Side-chain edits to an antibody Fv against an HPr family phosphocarrier protein

The target is an HPr family phosphocarrier protein from Gammaproteobacteria, and the binder is an antibody Fv. All structures and outcomes here are computed predictions, and none has been checked by experiment.

Target sequence: MKMETARVTNPQGLHARSAATIVKLATLFESSIELKNGAKVANAKNIMALLLLEASKGTQLTVCTDGIDEAQALAQMIRLIEDNFGETSTPSP

Starting design: VH: EVTLKESGPALVKPTQTLTLTCTFSGFSLSTIDALVGWIRQPPGKALEWLANILWDDEKFYNPSLKNRLTISKDTSKNQVVLTMTNMDPVDTATYYCARIGKSALLVWGQGTMVTVSS VL: DIQMTQSPSSLSASVGDRVTITCLASEDRPKIIAWYQQKPGKAPKLLIYAVDVLQSGVPSRFSGSGSGTDYTLTISSLQPEDFATYYCQQNNVTGSTFGGGTKVEIK

In silico complex, binder last:
Amino acid sequence: MKMETARVTNPQGLHARSAATIVKLATLFESSIELKNGAKVANAKNIMALLLLEASKGTQLTVCTDGIDEAQALAQMIRLIEDNFGETSTPSP
Amino acid sequence: EVTLKESGPALVKPTQTLTLTCTFSGFSLSTIDALVGWIRQPPGKALEWLANILWDDEKFYNPSLKNRLTISKDTSKNQVVLTMTNMDPVDTATYYCARIGKSALLVWGQGTMVTVSS
Amino acid sequence: DIQMTQSPSSLSASVGDRVTITCLASEDRPKIIAWYQQKPGKAPKLLIYAVDVLQSGVPSRFSGSGSGTDYTLTISSLQPEDFATYYCQQNNVTGSTFGGGTKVEIK
């Protein structure tokens, strides 16, 4: 098992589009992937669980990966969060 | 067991539009892990990625070909369709569809050869 | 867009030799790398995924390694059935790039 933290910096935080992007990346890996916001824990392969994290801008997310590809899963998840889920700083309509 | 099969014309004339269909067995395109790609390979040359389509209908294209490519899916038929406009002899290749899994092209179709000539 | 430069483009080796094939990425970041084997007239077959994980059913003489820009496929003891063309691929959900391929011939 591996874990690391990353800060949510996109203006709208973890919302439908960014949650879908997380799921798309997470499903590439065999490892289990969990995102944590304090006591809230979400399976990164479950879009509804991710939305319930309520991770707004400024939130420190803990990413936990466990499995045969856990190191690559962790690195890619941290990169995605730090890259603002591939979103611009402009809010979506 | 997951299997994929490409279908379409073996011969296309220059300027025509190519339409290829990938038919899937053993998994459903409506599932969260239904990621599908198209790849081509000119005779004796390297593999070239063309397009991906995701379960939520988001689409990604090779930037050098994006104005010629359209990918779509029909979940009721368990099919993915690739369309490529304005075909040219340099587009002569074997075309593959593949299921994306394990961060790779996990399951490949056997490929369909498309020749572009007069 | 990540460019993948694969080398060598071809090589000849004897049965039992250790063979090393290299892919260089244009970007120095962690990557999702896969390796494929393709025999004439056949579709490619996945060998290695996630840089270094061996696909089920692939002989243990195949291994992958690398980080940053440098990624390697190694065949520890070349067998007659290993003559084929090998491709690296950087893959993500939004796109994919293949290396140019390496044709391995057995002397």

Binder residues carry H: or L: for the heavy or light chain, and target residues have no prefix. Numbering runs sequentially along each chain and follows no antibody scheme.

The starting design sits across two target helices and nearby loops. On the first helix, H:Ile32 and H:Trp55 touch Val23, while H:Leu54, H:Trp55 and L:Val93 lie against Lys24, which forms salt bridges with H:Asp56 and H:Glu58. H:Ser103 hydrogen-bonds to the Leu28 backbone, and H:Lys102 and L:Tyr49 meet Glu30. The light chain covers the second helix from Gln72 to Arg79 and also reaches Phe29 and Ile68. Each step edits the reference, meaning the best design so far, which is initially this one.

Step 1. The edit is H:Leu54→Trp in CDR-H2, where the leucine rests against Lys24. Owing to this edit, the complex is predicted to strengthen greatly, and the variant becomes the reference. The tryptophan touches Leu28 as well as Lys24, and H:Asp33 now meets Thr27, although H:Trp55 leaves Val23. Lys24 and Leu28 lie one helical turn apart, and the broad indole ring probably covers nonpolar surface that leucine cannot span.

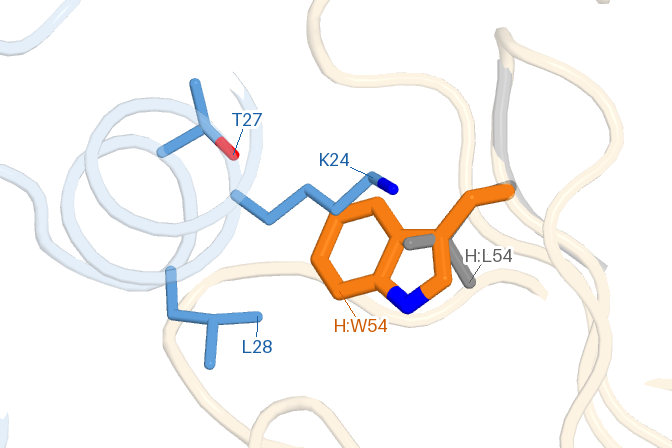
H:Leu54→Trp beside Lys24, Thr27 and Leu28, with the old side chain in gray, the new one in orange and target residues in blue. In every panel, a dashed line is a polar contact in that particular model; the text counts only contacts that most of the models share.

Step 2. H:Ser103→Trp alters a CDR-H3 residue that lies against Leu28 and shares a backbone hydrogen bond with it. The variant's predicted binding parallels that of the reference, so serine stays. Tryptophan keeps the backbone bond, touches Glu30 and hydrogen-bonds to Asp69, but gives up the packing on Leu28, and CDR-L1 contacts shift. The gains and losses may cancel around a main-chain bond that either residue can supply.

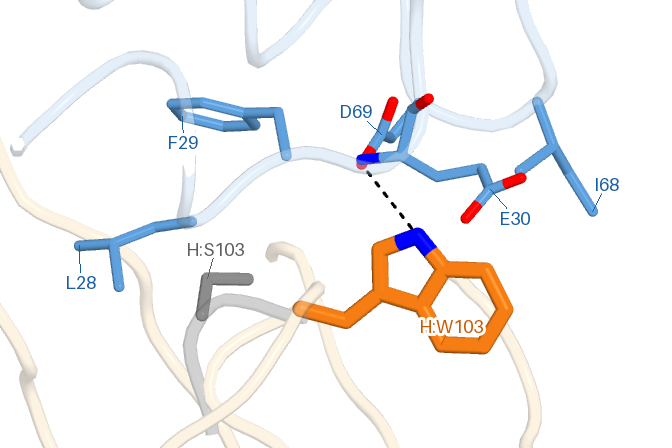
H:Ser103→Trp with target residues Leu28, Phe29, Glu30, Ile68 and Asp69.

Step 3. In CDR-L2, L:Val51→His replaces a valine in contact with Gln72. Swapped into the reference, the edit makes no clear difference to modelled binding and is not kept. Histidine retains the contact and adds a hydrogen bond to Gln72, while other bonds form and break in CDR-H3 and CDR-L1. A new hydrogen bond often brings little, since both partners must first give up bonds to water.

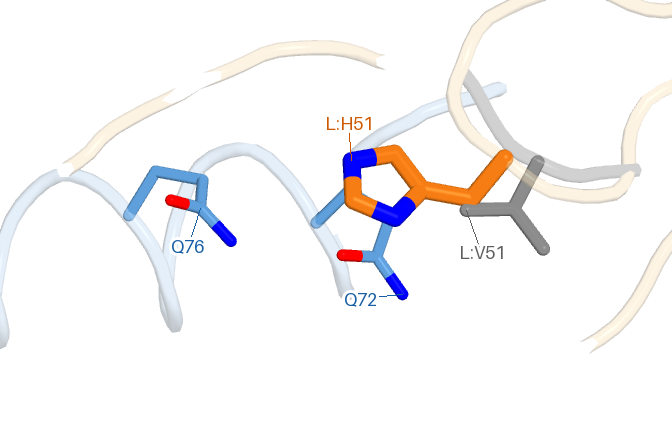
L:Val51→His with target residues Gln72 and Gln76.

Step 4. L:Pro30→Glu/L:Val51→Ala changes two loops together. The CDR-L1 proline touches Ala75 and bonds to Gln76 through its backbone, and the valine touches Gln72. Against the target, this form is predicted to perform far worse than the reference and is dropped. It cannot be placed reliably on the target, so its contacts are unknown. Lost nonpolar contact along the second helix is one possibility, but neither edit can be blamed alone.

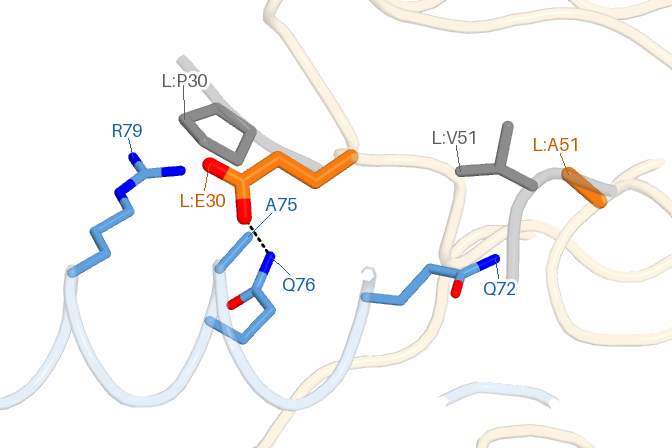
L:Pro30→Glu/L:Val51→Ala with target residues Gln72, Ala75, Gln76 and Arg79.

Step 5. The binder is changed by L:Val93→Asp in CDR-L3, where the valine nestles against Lys24 and Leu25. What follows for predicted binding is impairment, and valine stays. The aspartate forms a salt bridge with Arg79 but abandons the valine's contacts, and L:Arg29 stops packing against Arg79. The ion pair apparently does not repay the loss of nonpolar packing on the first helix.

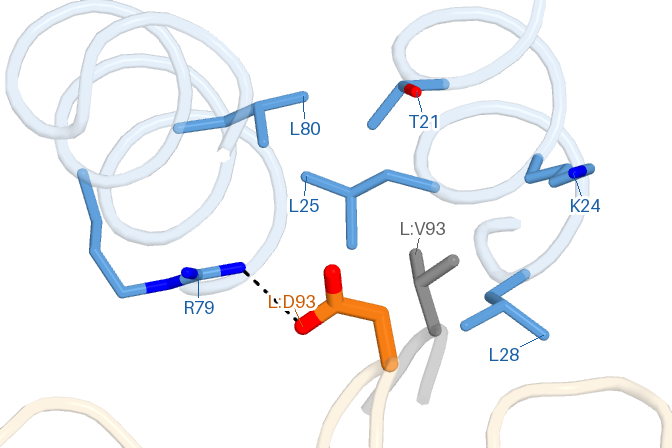
L:Val93→Asp with target residues including Lys24, Leu25 and Arg79.

Step 6. L:Pro30→Ala removes the proline ring at the position that meets Ala75 and Gln76. Benchmarked against the reference, the variant ranks about equally for predicted binding and is not adopted. Alanine only grazes Gln76 and Arg79, but L:Asp28 gains a salt bridge and a backbone hydrogen bond to Arg79, and the like-charged L:Arg29 is no longer close to it. Better charge pairing may offset the lost contacts.

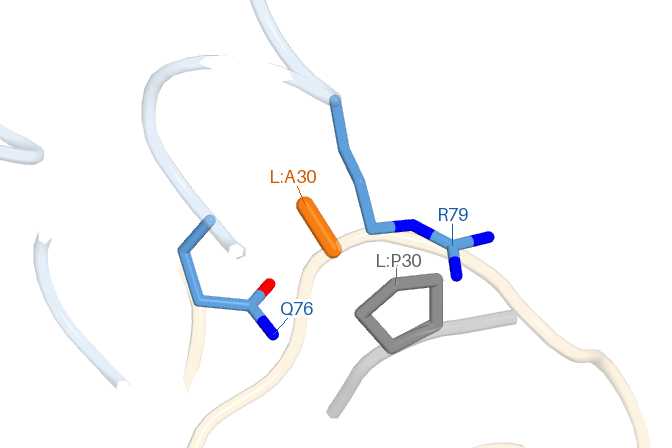
L:Pro30→Ala near target Gln76 and Arg79, with the old binder laid onto the new pose.

Step 7. H:Asp56→Gln puts a neutral amide in place of a CDR-H2 carboxylate that pairs with Lys24. Owing to this edit, the modelled complex weakens sharply, and the reference is unchanged. No dependable binding arrangement emerges for the variant. Glutamine can still form hydrogen bonds, but it is longer and uncharged, which suggests that the salt bridge is what matters here.

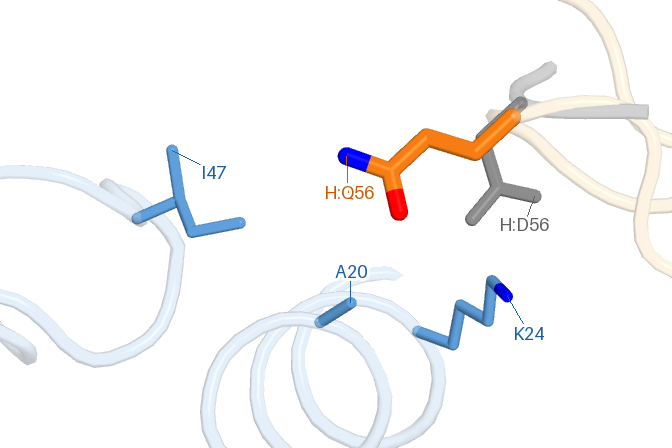
H:Asp56→Gln near target Ala20, Lys24 and Ile47, with the variant laid onto the earlier design's pose.

Step 8. L:Ile32→Gln replaces a CDR-L1 isoleucine that sits against Phe29 and Gln76. In predicted binding, the variant underperforms the reference and is set aside. Glutamine still touches Phe29 but loses Gln76, and the backbone bond from L:Pro30 to Gln76 disappears too. A branched hydrophobic side chain probably fits beside the aromatic ring, and steadies the loop, better than a flexible polar one.

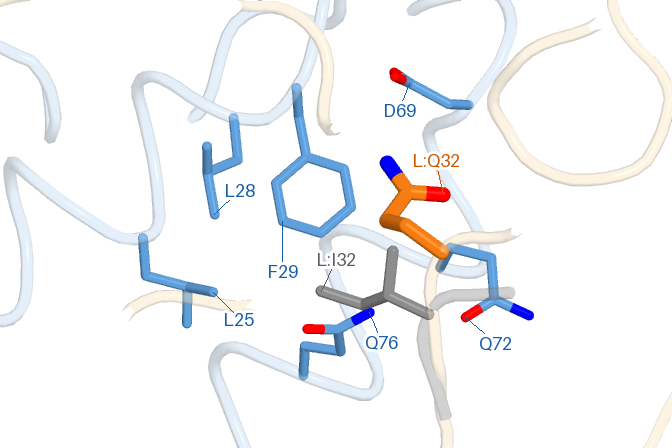
L:Ile32→Gln with target residues including Leu28, Phe29, Gln72 and Gln76.

Step 9. H:Asp56→Phe exchanges the aspartate that pairs with Lys24 for an aromatic residue. Swapped into the reference, the edit severely impairs computed binding, so aspartate stays. The variant's position on the target is too uncertain to read contacts from. With both a polar and an aromatic replacement faring badly, the likeliest need is a compact, negatively charged partner for the lysine.

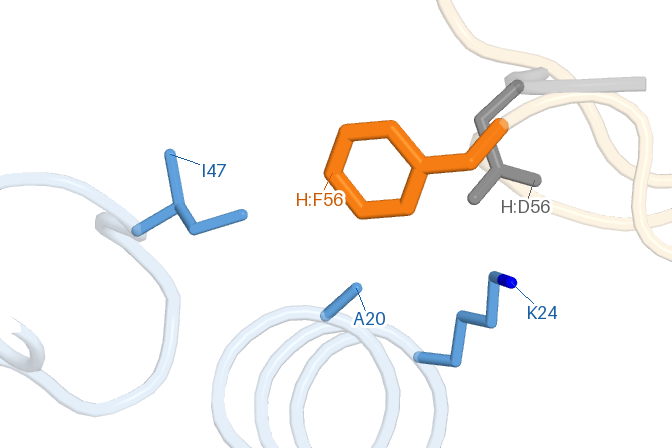
H:Asp56→Phe near target Ala20, Lys24 and Ile47, with the variant laid onto the earlier design's pose.

Step 10. L:Val51→Thr turns one methyl group of the valine beside Gln72 into a hydroxyl. Against the target, this form is expected to perform on a par with the reference, which stays as it is. Threonine makes only faint contact with Gln72. Together with the histidine result, this suggests that close packing here contributes little.

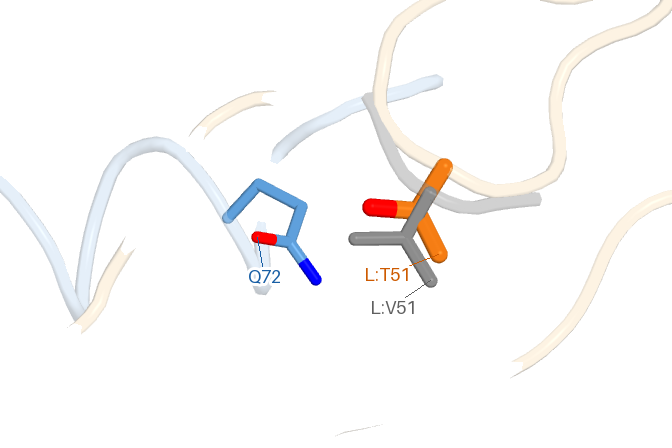
L:Val51→Thr with target residue Gln72.

Step 11. The binder is changed by H:Trp54→Asp, at the ring that spans Lys24 and Leu28. What follows is a large predicted impairment of binding, and tryptophan stays. Aspartate makes a salt bridge with Lys24 but does not reach Leu28, and CDR-H1 loses its contacts with Val23 and Thr27. Lys24 already has acidic partners, so another probably adds much less than the ring's nonpolar cover does.

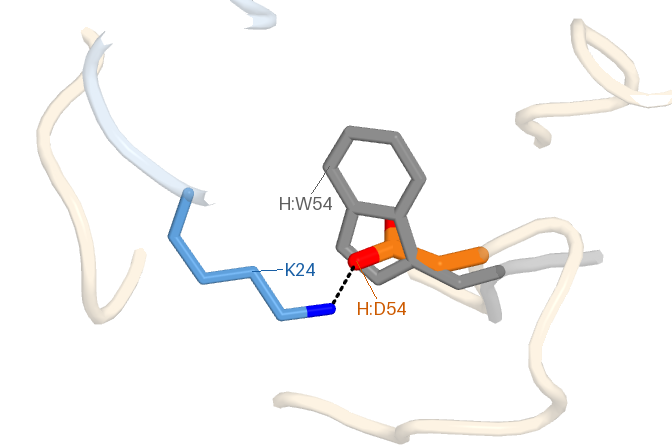
H:Trp54→Asp near target Lys24, with the old binder laid onto the new pose.

Step 12. L:Lys31→Asp reverses the charge of a CDR-L1 residue that only brushes Gln72 and Gln76. Benchmarked against the reference, the variant ranks about level for computed binding and is not carried forward. Aspartate has equally slight contact with the same glutamines. Charge seems to count for little at this position, whose target neighbours are neutral.

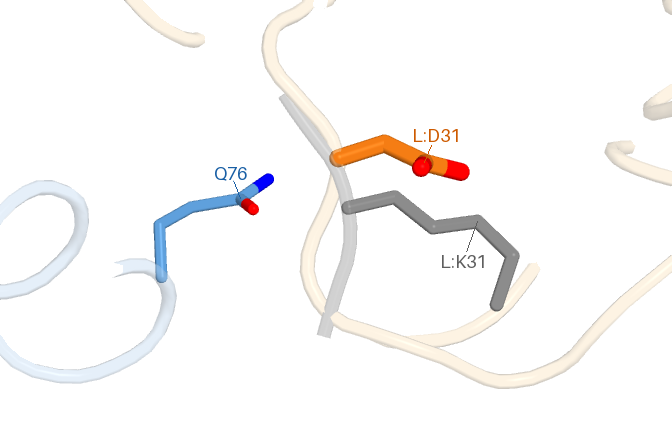
L:Lys31→Asp with target residue Gln76.

Step 13. H:Asp33→Gly removes a CDR-H1 side chain that leans on Thr27. Owing to this edit, the complex is predicted to strengthen, and the variant becomes the reference. Glycine scarcely reaches Thr27 and H:Ile32 leaves Val23, but H:Trp55 now settles against Val23 and Lys24. Glycine may let the heavy-chain loops seat differently, or it may spare the cost of partly burying a carboxylate.

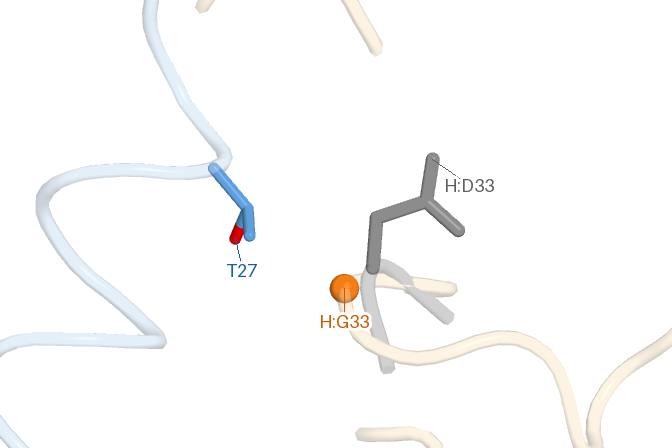
H:Asp33→Gly with target residue Thr27.

Step 14. L:Lys31→Ser puts a small polar residue in place of the lysine that skims Gln72 and Gln76. The variant's predicted binding falls below that of the new reference, so lysine stays. The serine backbone bonds to Gln76, while L:Pro30 loses its own bond there and shifts from Ala75 to Leu80. L:Asp28 also gains a salt bridge with Arg79. The rearranged loop may fit less well, but these mixed changes do not clearly explain the result.

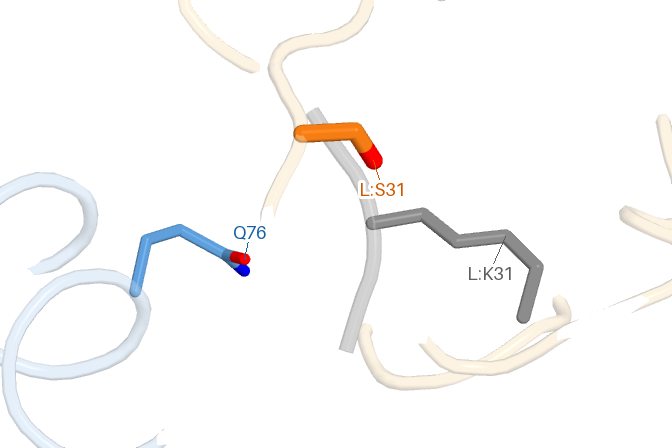
L:Lys31→Ser near target Gln76, with the old binder laid onto the new pose.

Step 15. H:Trp54→Glu/L:Lys31→His replaces both the ring on Lys24 and Leu28 and the lysine near Gln72 and Gln76. Swapped into the reference, the pair greatly impairs modelled binding and is dropped. Glutamate forms a salt bridge with Lys24 without touching Leu28, and the histidine backbone bonds to Gln76. The resemblance to step 11 makes the missing ring a plausible cause, although the two edits are not tested separately.

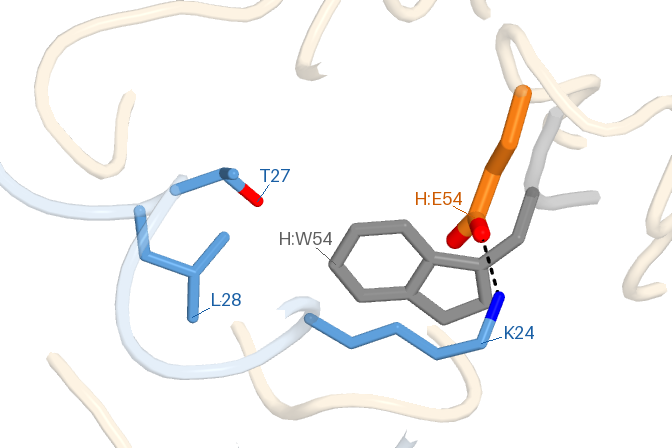
H:Trp54→Glu with target residues Lys24, Thr27 and Leu28.

Step 16. L:Lys31→Leu/L:Asn92→Ser edits two residues at the margin of the interface, the lysine near Gln72 and Gln76 and a CDR-L3 asparagine that just reaches Leu28. Against the target, this form is predicted to perform better than the reference and takes its place. Both new residues touch the same neighbours as lightly as the old ones do. The contacts therefore offer no explanation, and the gain can be credited only to the pair.

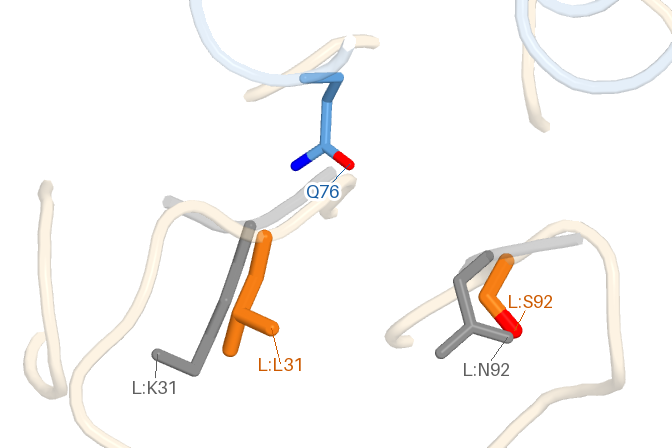
L:Lys31→Leu/L:Asn92→Ser with target residue Gln76.

The best design overall carries H:Asp33→Gly/H:Leu54→Trp/L:Lys31→Leu/L:Asn92→Ser. Its predicted binding is far better than that of the starting design, and its interface is modelled with confidence.

Final design: VH: EVTLKESGPALVKPTQTLTLTCTFSGFSLSTIGALVGWIRQPPGKALEWLANIWWDDEKFYNPSLKNRLTISKDTSKNQVVLTMTNMDPVDTATYYCARIGKSALLVWGQGTMVTVSS VL: DIQMTQSPSSLSASVGDRVTITCLASEDRPLIIAWYQQKPGKAPKLLIYAVDVLQSGVPSRFSGSGSGTDYTLTISSLQPEDFATYYCQQNSVTGSTFGGGTKVEIK

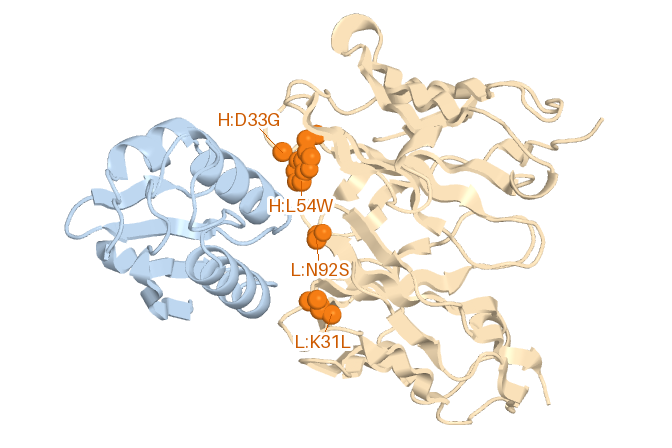
The whole final complex, with the target in pale blue, the binder in pale orange and the side chains that differ from the start as orange spheres.

For this target, the predictions favor a binder that meets both the charge of Lys24 and the nonpolar surface around it. H:Asp56 supplies a short acidic partner, alongside H:Glu58, which is not varied here. A large aromatic side chain at H:54 covers Lys24 and Leu28, and glycine is preferred to aspartate at H:33. On the light chain, branched hydrophobic residues are favored at L:93, against Lys24 and Leu25, and at L:32, against Phe29 and Gln76. Leucine at L:31 and serine at L:92 are favored together.

There is more latitude at H:103, L:30 and L:51, where the single edits tried leave predicted binding about the same. The predictions argue against removing the charge at H:56, placing an acid at H:54 or L:93, using glutamine at L:32 or serine at L:31, and combining glutamate at L:30 with alanine at L:51. Along the first helix in particular, they favor keeping nonpolar packing over trading it for another salt bridge.